Fitting an antibody Fv to a peptide methionine sulfoxide reductase

This site on a Paracoccaceae peptide methionine sulfoxide reductase mixes charged and nonpolar chemistry in a small space. The target sequence ends in a loop where lysine and glutamate sit among valine, proline and isoleucine, so a binder has to cover greasy surface while compensating any charge it takes out of water. All structures and outcomes here come from model predictions, and none from experiment.

Target sequence: MTDLFRAALDAIPESYSEGIFEGRRYRIEKAVLAEDRSVKLVARELGGRDYVSLNHYRLARGDQLRPCEMLEAKVRAFVIGVKPIEV

Starting Fv: VH: EVQLVQSGAEVKKPGASVKVSCKASGYTFTDYVSHWVRQAPGQGLEWIGGINLKYGLIKYRQKFQGRVTMTADTSTSTVYMELSSLRSEDTAVYYCARRIPGPDEEYTSFALGVWGQGTLVTVSS VL: DVQVTQSPSSLSASVGDRVTITCRSSQSLLGYRLIQFLSWYLHKPGKAPQLLIYEASKRASGVPDRFSGSGSGTDFTLTISSLQPEDFATYYCMQSLVPPRTFGQGTKVEIK

Predicted complex (target, then binder):
Amino acid sequence: MTDLFRAALDAIPESYSEGIFEGRRYRIEKAVLAEDRSVKLVARELGGRDYVSLNHYRLARGDQLRPCEMLEAKVRAFVIGVKPIEV
Amino acid sequence: EVQLVQSGAEVKKPGASVKVSCKASGYTFTDYVSHWVRQAPGQGLEWIGGINLKYGLIKYRQKFQGRVTMTADTSTSTVYMELSSLRSEDTAVYYCARRIPGPDEEYTSFALGVWGQGTLVTVSS
Amino acid sequence: DVQVTQSPSSLSASVGDRVTITCRSSQSLLGYRLIQFLSWYLHKPGKAPQLLIYEASKRASGVPDRFSGSGSGTDFTLTISSLQPEDFATYYCMQSLVPPRTFGQGTKVEIK
């Protein structure tokens, strides 16, 4: 079984990185806390106003996605759809 | 024909710097990240860093941070790697490399399909 | 950093033998578009590395059919179905999902 969201989130580098989503460039900051039980991600569009923010918790009962004042569909679409910029 | 052609072998003393060049031809230079990889005698392959000119991004492996500088000259399609404060452990063959073409122009698995011929850098007293 | 570890470190085999080399990653290499960000290289002394397999299982252009790759997630295998004299080399896996790019320590294949 492949959890596409979890795989995509794990593929984003820790700390600072950049990606392309829907033709727009984003600065991404990802923090992994509490021995991998908690992930925080904030992405900001460079040269624009878009913003993505979420927490993701890895609990015994299953993973929990907590968007920060935005729709879950928005944060899922970003994390799954953001293209890596090669470095 | 896609090619990466590197500068010739160098012999340096400890504490010196070396600057290796890699001239690209046969493709749009700024569309591909240039990577540097080395192999010291008796050792495996080691990624040093990459320079993405399209987005103005440079990444170095942490052990080289502060000693390595990558630059490019788009007018000659040439990328450079400069390594300073050389030590005997820096004796290696240095390769530039580029990814394979992808199924679309902005994406690939980033496998390194095109390689320069290598540049031997010897650091000795 | 993502570590990739190869096994074995070296092996001796005869022409015609089936050779299997494994690569294990410290995290899943599944990424964007469900691509496995794992590639295999052949390296001979005095020559540039040569890409053999990309996306875990796809042969690079010009690579003979005897080379195949398999695996997903954290466990990957390179197989040489019938070893040839020119296959004496050191083989490396590399992960390209997350910088820094990291190579396995290498597997030296020696012809008996």

Numbering runs sequentially along each chain and follows no antibody scheme. Binder residues are marked heavy or light, and unmarked residues belong to the target. Each variant is built on the current lead, initially the starting Fv.

The first variant is heavy Y55W+L57V with light L34Q+P99M. In CDR-H2, heavy Y55 lies against I20, R25 and I85 and hydrogen-bonds to R25 through its backbone, while heavy L57 covers I85 and V87. Light L34 touches L4, and light P99 touches V87. The combination greatly weakens predicted binding. The model cannot place the variant reliably, so there are no new contacts to read. Reshaping several nonpolar contacts at once may spoil the fit.

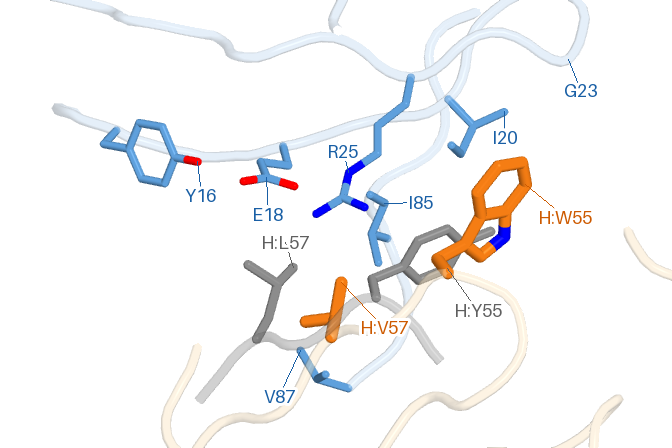
Heavy Y55W+L57V near I20, R25, I85 and V87, with old side chains gray, new ones orange and target residues blue. These views use one predicted model apiece and draw its polar contacts as dashes; a bond that most other predictions lack is treated as absent in the text.

Heavy N52F+Y55K+R99Y replaces the same tyrosine and two partners of E86: heavy N52 hydrogen-bonds to its backbone, and heavy R99 in CDR-H3 pairs with its charge. Our model estimates that these substitutions sharply diminish binding. No dependable complex emerges, plausibly because aromatic rings cannot stand in for the amide and the positive charge around a glutamate.

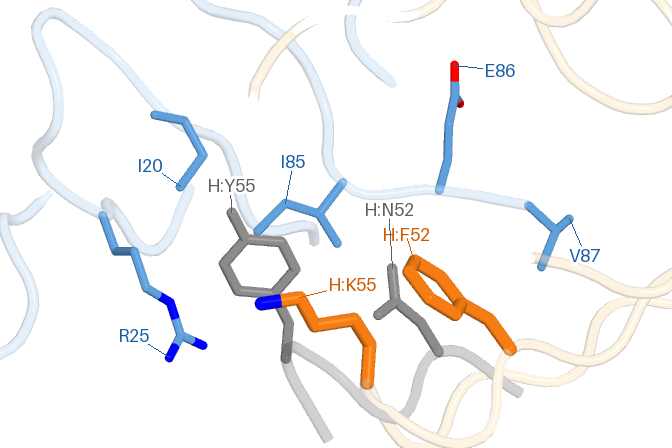
Heavy Y55K+N52F beside I20, R25, I85 and E86.

In light Y32F+F37Y+A56N, only light Y32 of CDR-L1 starts with steady contacts, on V82, K83 and P84. Carrying these substitutions, the binder is predicted to bind better than the current lead, and all three are kept. Light F32 retains the tyrosine's contacts and adds I12 and P13, light Y37 reaches P84, and light N56 stays off the target. Nearby, light R33 gains K83 and light L34 gains A7, although heavy H35 stops packing against E86. Dropping the hydroxyl probably lets the ring settle into a nonpolar patch, but the variant does not isolate that effect.

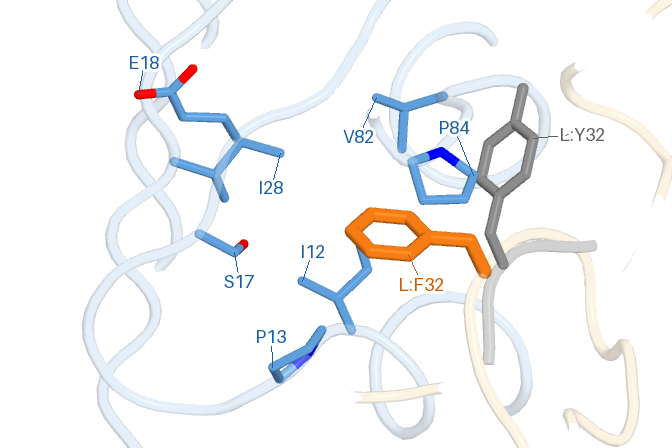
Light Y32F among I12, P13, V82 and P84, with the old binder overlaid on the new pose.

Next comes heavy E106Q+Y107K with light F32Y+P99T. Heavy E106 rests on K83, heavy Y107 grazes it, light F32 occupies its nonpolar patch and light P99 meets V87. The predicted effect on binding, relative to the current lead, is a reduction. Heavy Q106 hydrogen-bonds to the P84 backbone, but heavy K107 has no stable partner and light T99 only skims V87. Light Y32 gives up I12 and P13 for G81, light R33 loses K83 and light Y37 loses P84. This largely undoes the recent CDR-L1 gains, suggesting that the hydroxyl suits the patch poorly.

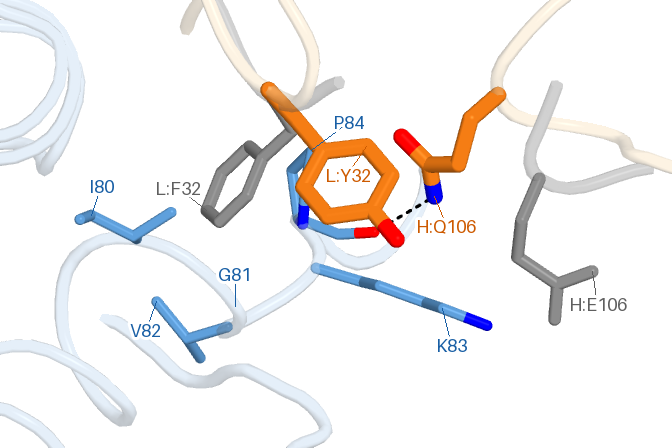
Light F32Y and heavy E106Q near G81, V82, K83 and P84, with the old binder overlaid on the new pose.

Heavy F29S+E106Y with light R33F+L34A alters heavy E106 and light R33, both on K83, and light L34 on A7. Heavy F29 has no regular target contact. Compared with the current lead, this set is predicted to reduce affinity severely. The binding geometry is uncertain, so contacts offer no explanation. A phenylalanine like heavy F29 often supports CDR-H1 from within, and its loss could contribute.

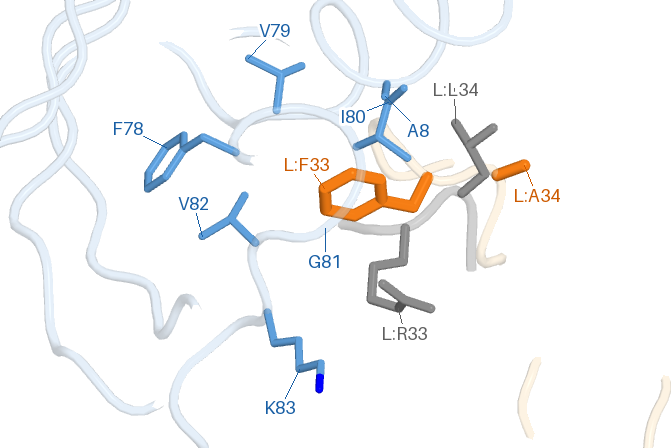
Light R33F+L34A near A8, G81, V82 and K83, with the variant overlaid on the current lead's pose.

Heavy Y55N with light L30S+Y37S+P99N puts small polar residues where heavy Y55 covers I20, R25 and I85, light L30 brushes A11, light Y37 meets P84 and light P99 meets V87. Modelled binding by this variant trails that of the current lead. The binder shifts: heavy N55 only grazes I20, light S30 grazes P13, and light S37 loses contact. Light N99 hydrogen-bonds to the E86 backbone, but heavy N52 no longer does. Some new packing elsewhere apparently fails to repay the lost nonpolar surface.

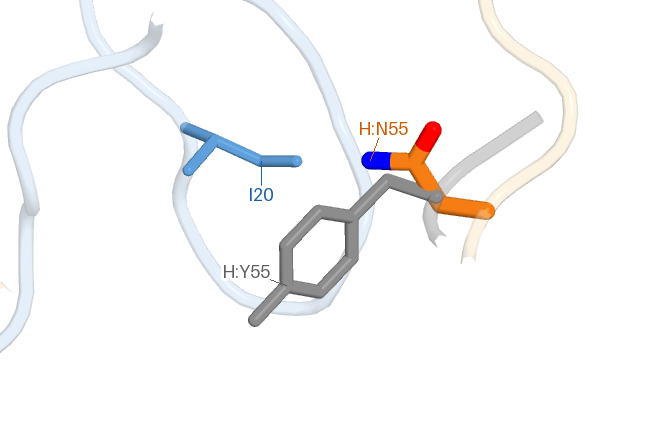
Heavy Y55N beside I20, with the old binder overlaid on the new pose.

Heavy G50H+Y107P is paired with light F32H+R101Y. Heavy G50 and heavy Y107 lightly touch V87 and K83, respectively, and light F32 spans the patch from I12 to P84. Light R101 in CDR-L3 forms a salt bridge with E86 and a hydrogen bond to the V87 backbone. These substitutions strongly weaken computed binding, leaving no trustworthy pose. The lost charge, the more polar ring at light 32 and crowding at heavy 50 are all possible causes.

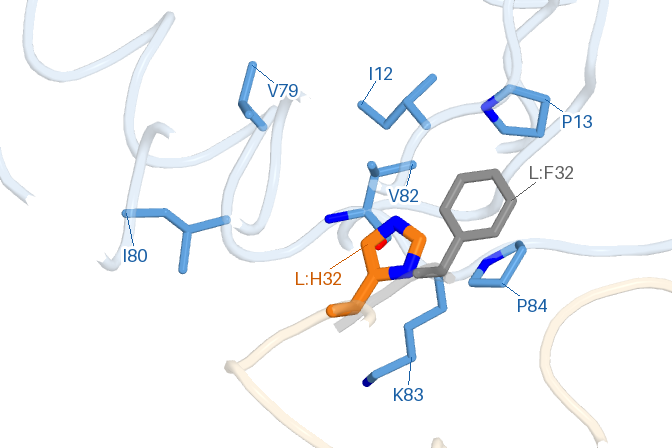
Light F32H among I12, P13, V82 and P84.

Heavy L57D with light G31E+F32Y+Y37W introduces acids where heavy L57 touches V87 and light G31 skims A11, and enlarges the light-chain rings that meet P84. Our model estimates that binding is greatly diminished, and it finds no convincing arrangement. Carboxylates beside nonpolar residues may be costly to bury, and the restored hydroxyl may add to the penalty.

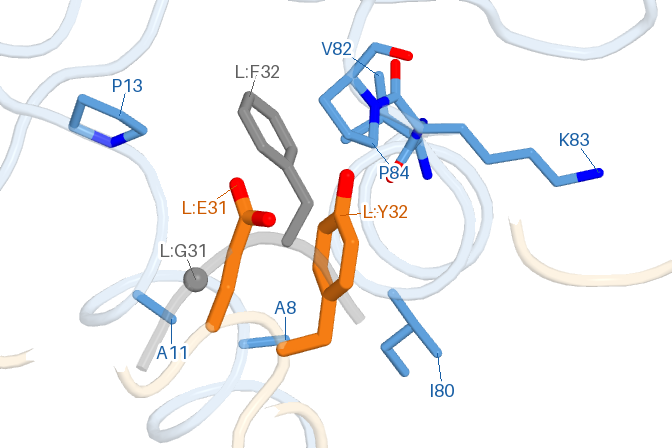
Light F32Y+G31E near A11, P13, V82 and P84, with the variant overlaid on the current lead's pose.

Heavy Y55M+K59M replaces the tyrosine over I20, R25 and I85 and a CDR-H2 lysine lying against V87. Carrying both methionines, the binder is expected to bind far worse than the current lead. Heavy M59 still meets V87, whereas heavy M55 keeps only I20. New contacts from heavy W47 to V87 and light L97 to P13 do not compensate. A flexible chain probably cannot cover what the flat ring does, though losing the lysine's charge may also matter.

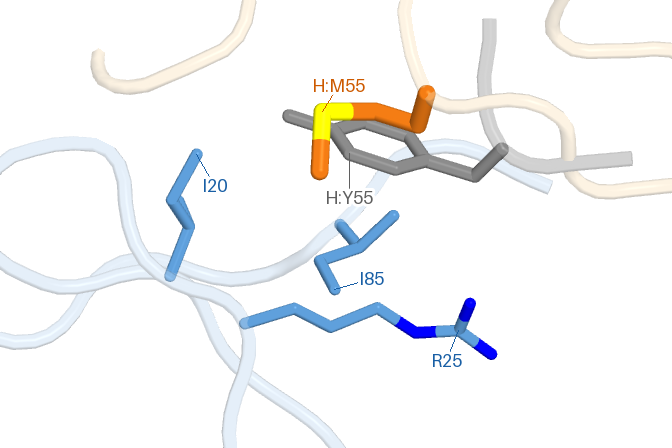
Heavy Y55M beside I20, R25 and I85.

Heavy G50R+F110Y changes the glycine close to V87 and a CDR-H3 ring that lies along P84, I85 and E86. What this variant does to predicted binding is reduce it steeply. With no reliable structure, the cause is conjecture: arginine may not fit in the glycine's space, or the added hydroxyl may be buried without a partner.

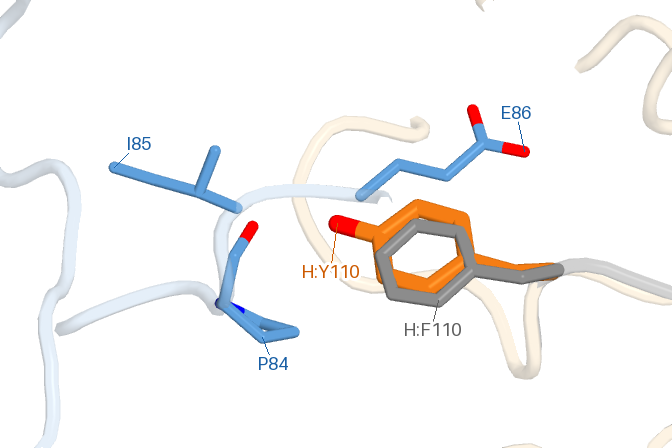
Heavy F110Y against P84, I85 and E86, with the variant overlaid on the current lead's pose.

In heavy V33R+N52Y with light R33Y+L34D, both original heavy residues contact E86, while light R33 rests on K83 and light L34 on A7. Compared with the current lead, the combination is predicted to lower affinity by a wide margin. The model settles on no clear complex. Arginine could in principle pair with E86, but extra bulk there may crowd the target loop, and aspartate seems a poor match for A7.

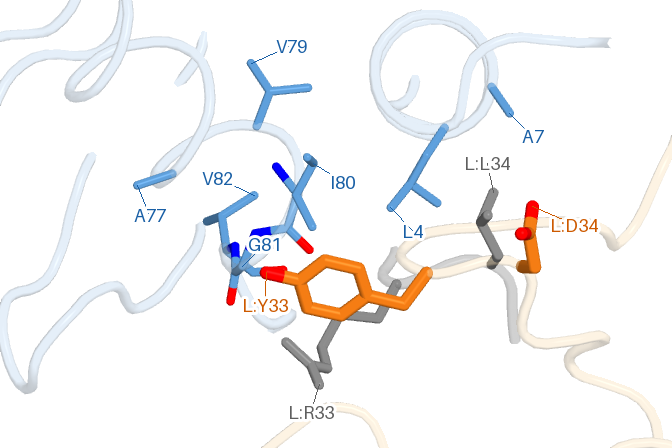
Light R33Y+L34D near L4, A7, G81 and V82, with the variant overlaid on the current lead's pose.

Heavy Y107K+A111G stays within CDR-H3, where heavy Y107 just reaches K83 and heavy A111 makes no steady contact. Predicted binding by this variant surpasses that of the current lead, which it replaces. Neither new residue holds the target, and the only gain is heavy L57 against R25, so contacts explain little. An indirect change in loop shape or flexibility is possible.

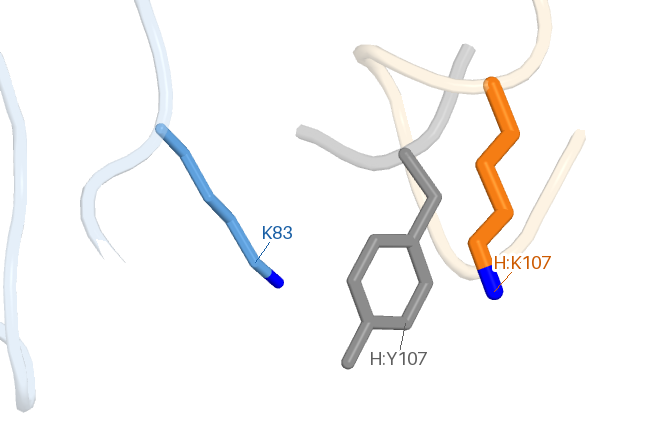
Heavy Y107K near K83.

Heavy V33T with light L30K+G31A+R33K changes the CDR-H1 valine against E86, the light L30 and G31 pair at the edge of A11, and light R33, now stretched along G81, V82 and K83. The set markedly weakens modelled binding. Heavy T33 gains a hydrogen bond to E86 as heavy H35 loses its own. Light K30 and light A31 remain marginal, and light K33 retains only G81. R25 also loses its hydrogen bond from heavy Y55 and its contact with heavy L57. One plausible cost is that lysine preserves arginine's charge without its broad packing surface.

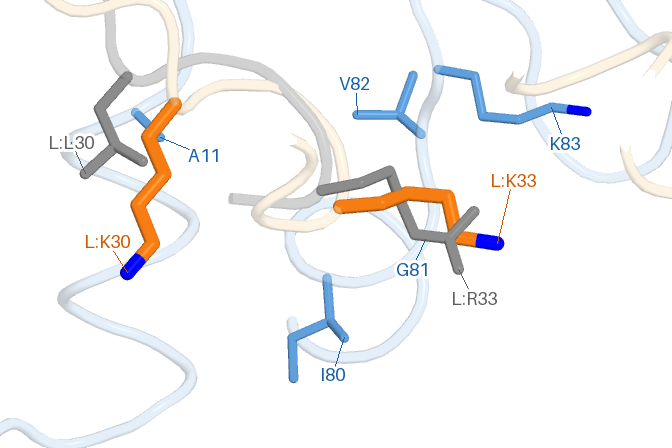
Light R33K+L30K near A11, G81, V82 and K83.

Heavy I51W+K54E+I100D with light P99T combines three positions lacking steady contacts with the proline on V87. Our model estimates that these substitutions boost binding, and all four pass into the current lead. Heavy W51 grazes V87, light T99 grazes E86 and V87, and neither acid engages the target. Around them, partners change. Heavy V33 and heavy H35 trade E86 for V87, heavy L57 gains E86, and heavy Y55 loses its hydrogen bond to R25. E86 now forms salt bridges with heavy K59 and light R101, while heavy R99 hydrogen-bonds to the backbone of E86 and V87. This reseating may underlie the gain, but no single substitution can be credited.

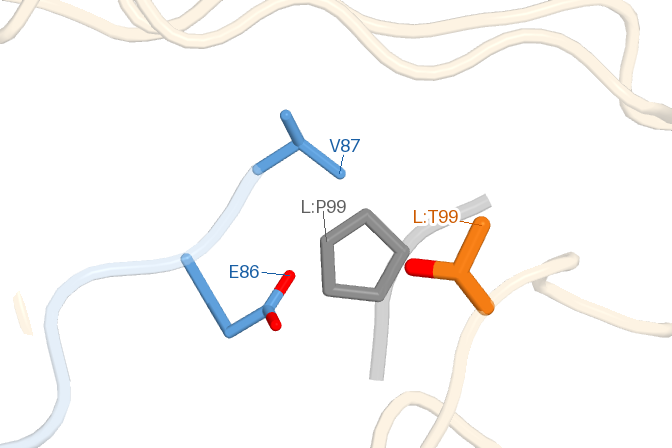
Light P99T beside E86 and V87.

Light F32A+R101Y removes the ring that contacts I12, P13, I28, V82 and P84, along with the arginine holding E86 and V87. Carrying this pair, the binder is predicted to bind much worse than the current lead. Light A32 reaches only P84. Light Y101 preserves the V87 packing and backbone hydrogen bond, but E86 loses its salt bridges to both this position and heavy K59. A new hydrogen bond from light Y37 to E86 seems too little to offset the lost charge pairing and the vacated patch.

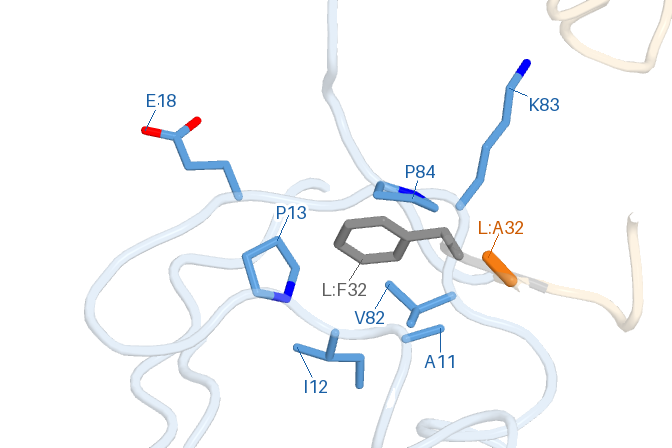
Light F32A among I12, P13, V82 and P84.

Light G31H+L34K faces the target's first helix, where light G31 brushes A11 and light L34 sits on A7 and A8. The computed effect on binding, relative to the current lead, is a large reduction. Light H31 remains peripheral and light K34 loses contact. Light F32 moves from I12 and P13 to L4 and A7, and heavy K59 loses its salt bridge, although heavy Y55 regains its hydrogen bond to R25. A charge on this alanine surface probably unsettles CDR-L1, though replacing the glycine could do so too.

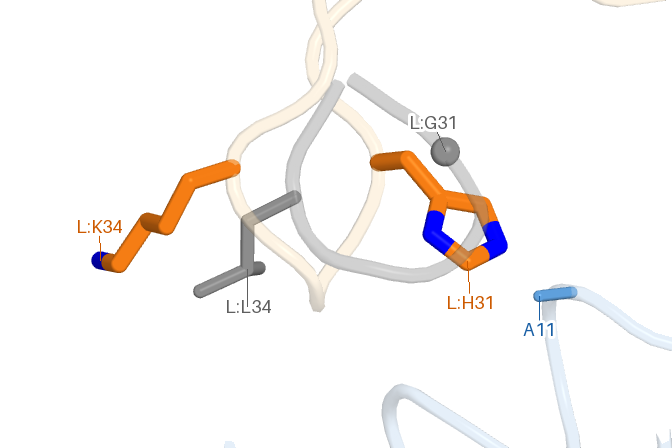
Light L34K+G31H near A11, with the old binder overlaid on the new pose.

The best design overall carries heavy I51W+K54E+I100D+Y107K+A111G and light Y32F+F37Y+A56N+P99T. It is predicted to bind far better than the starting Fv, and its interface is modelled with confidence.

Final Fv: VH: EVQLVQSGAEVKKPGASVKVSCKASGYTFTDYVSHWVRQAPGQGLEWIGGWNLEYGLIKYRQKFQGRVTMTADTSTSTVYMELSSLRSEDTAVYYCARRDPGPDEEKTSFGLGVWGQGTLVTVSS VL: DVQVTQSPSSLSASVGDRVTITCRSSQSLLGFRLIQYLSWYLHKPGKAPQLLIYENSKRASGVPDRFSGSGSGTDFTLTISSLQPEDFATYYCMQSLVTPRTFGQGTKVEIK

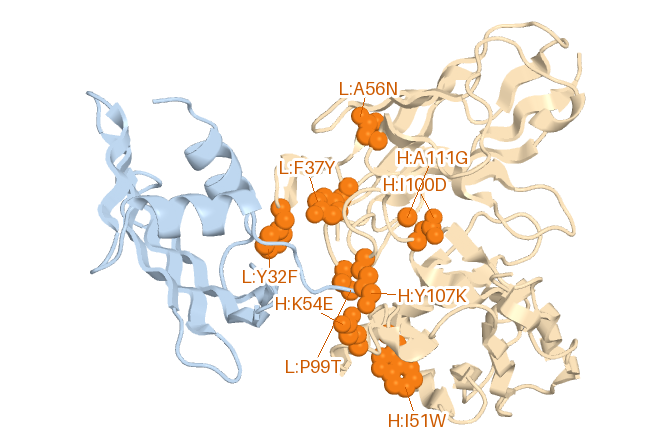
The whole final complex, with the target pale blue, the binder pale orange and side chains that differ from the start as orange spheres.

The predictions favor a binder that surrounds E86 and V87 with positive charges and hydrogen-bond donors. Light R101 and heavy K59 pair with the glutamate, and heavy N52 and heavy R99 hold the backbone. Heavy V33, H35, L57 and F110 supply the packing around them.

On either side, the predictions favor aromatic rings: tyrosine at heavy 55 across I20, R25 and I85, and phenylalanine at light 32 in the patch formed by I12, P13, I28, V82 and P84. The tyrosine's packing appears to matter more than its backbone hydrogen bond. Arginine at light 33 suits the stretch from G81 to K83, and leucine at light 34 suits A7 and A8.

Because every variant combines substitutions, these preferences are inferences. They argue against shrinking either ring, adding polarity at light 32 or 34, placing bulk at heavy 50 or 52, and removing the positive charges around E86. The modelled gains come with that core chemistry preserved, the hydroxyl gone from light 32, and the other changes mostly at or beyond the edge of the interface.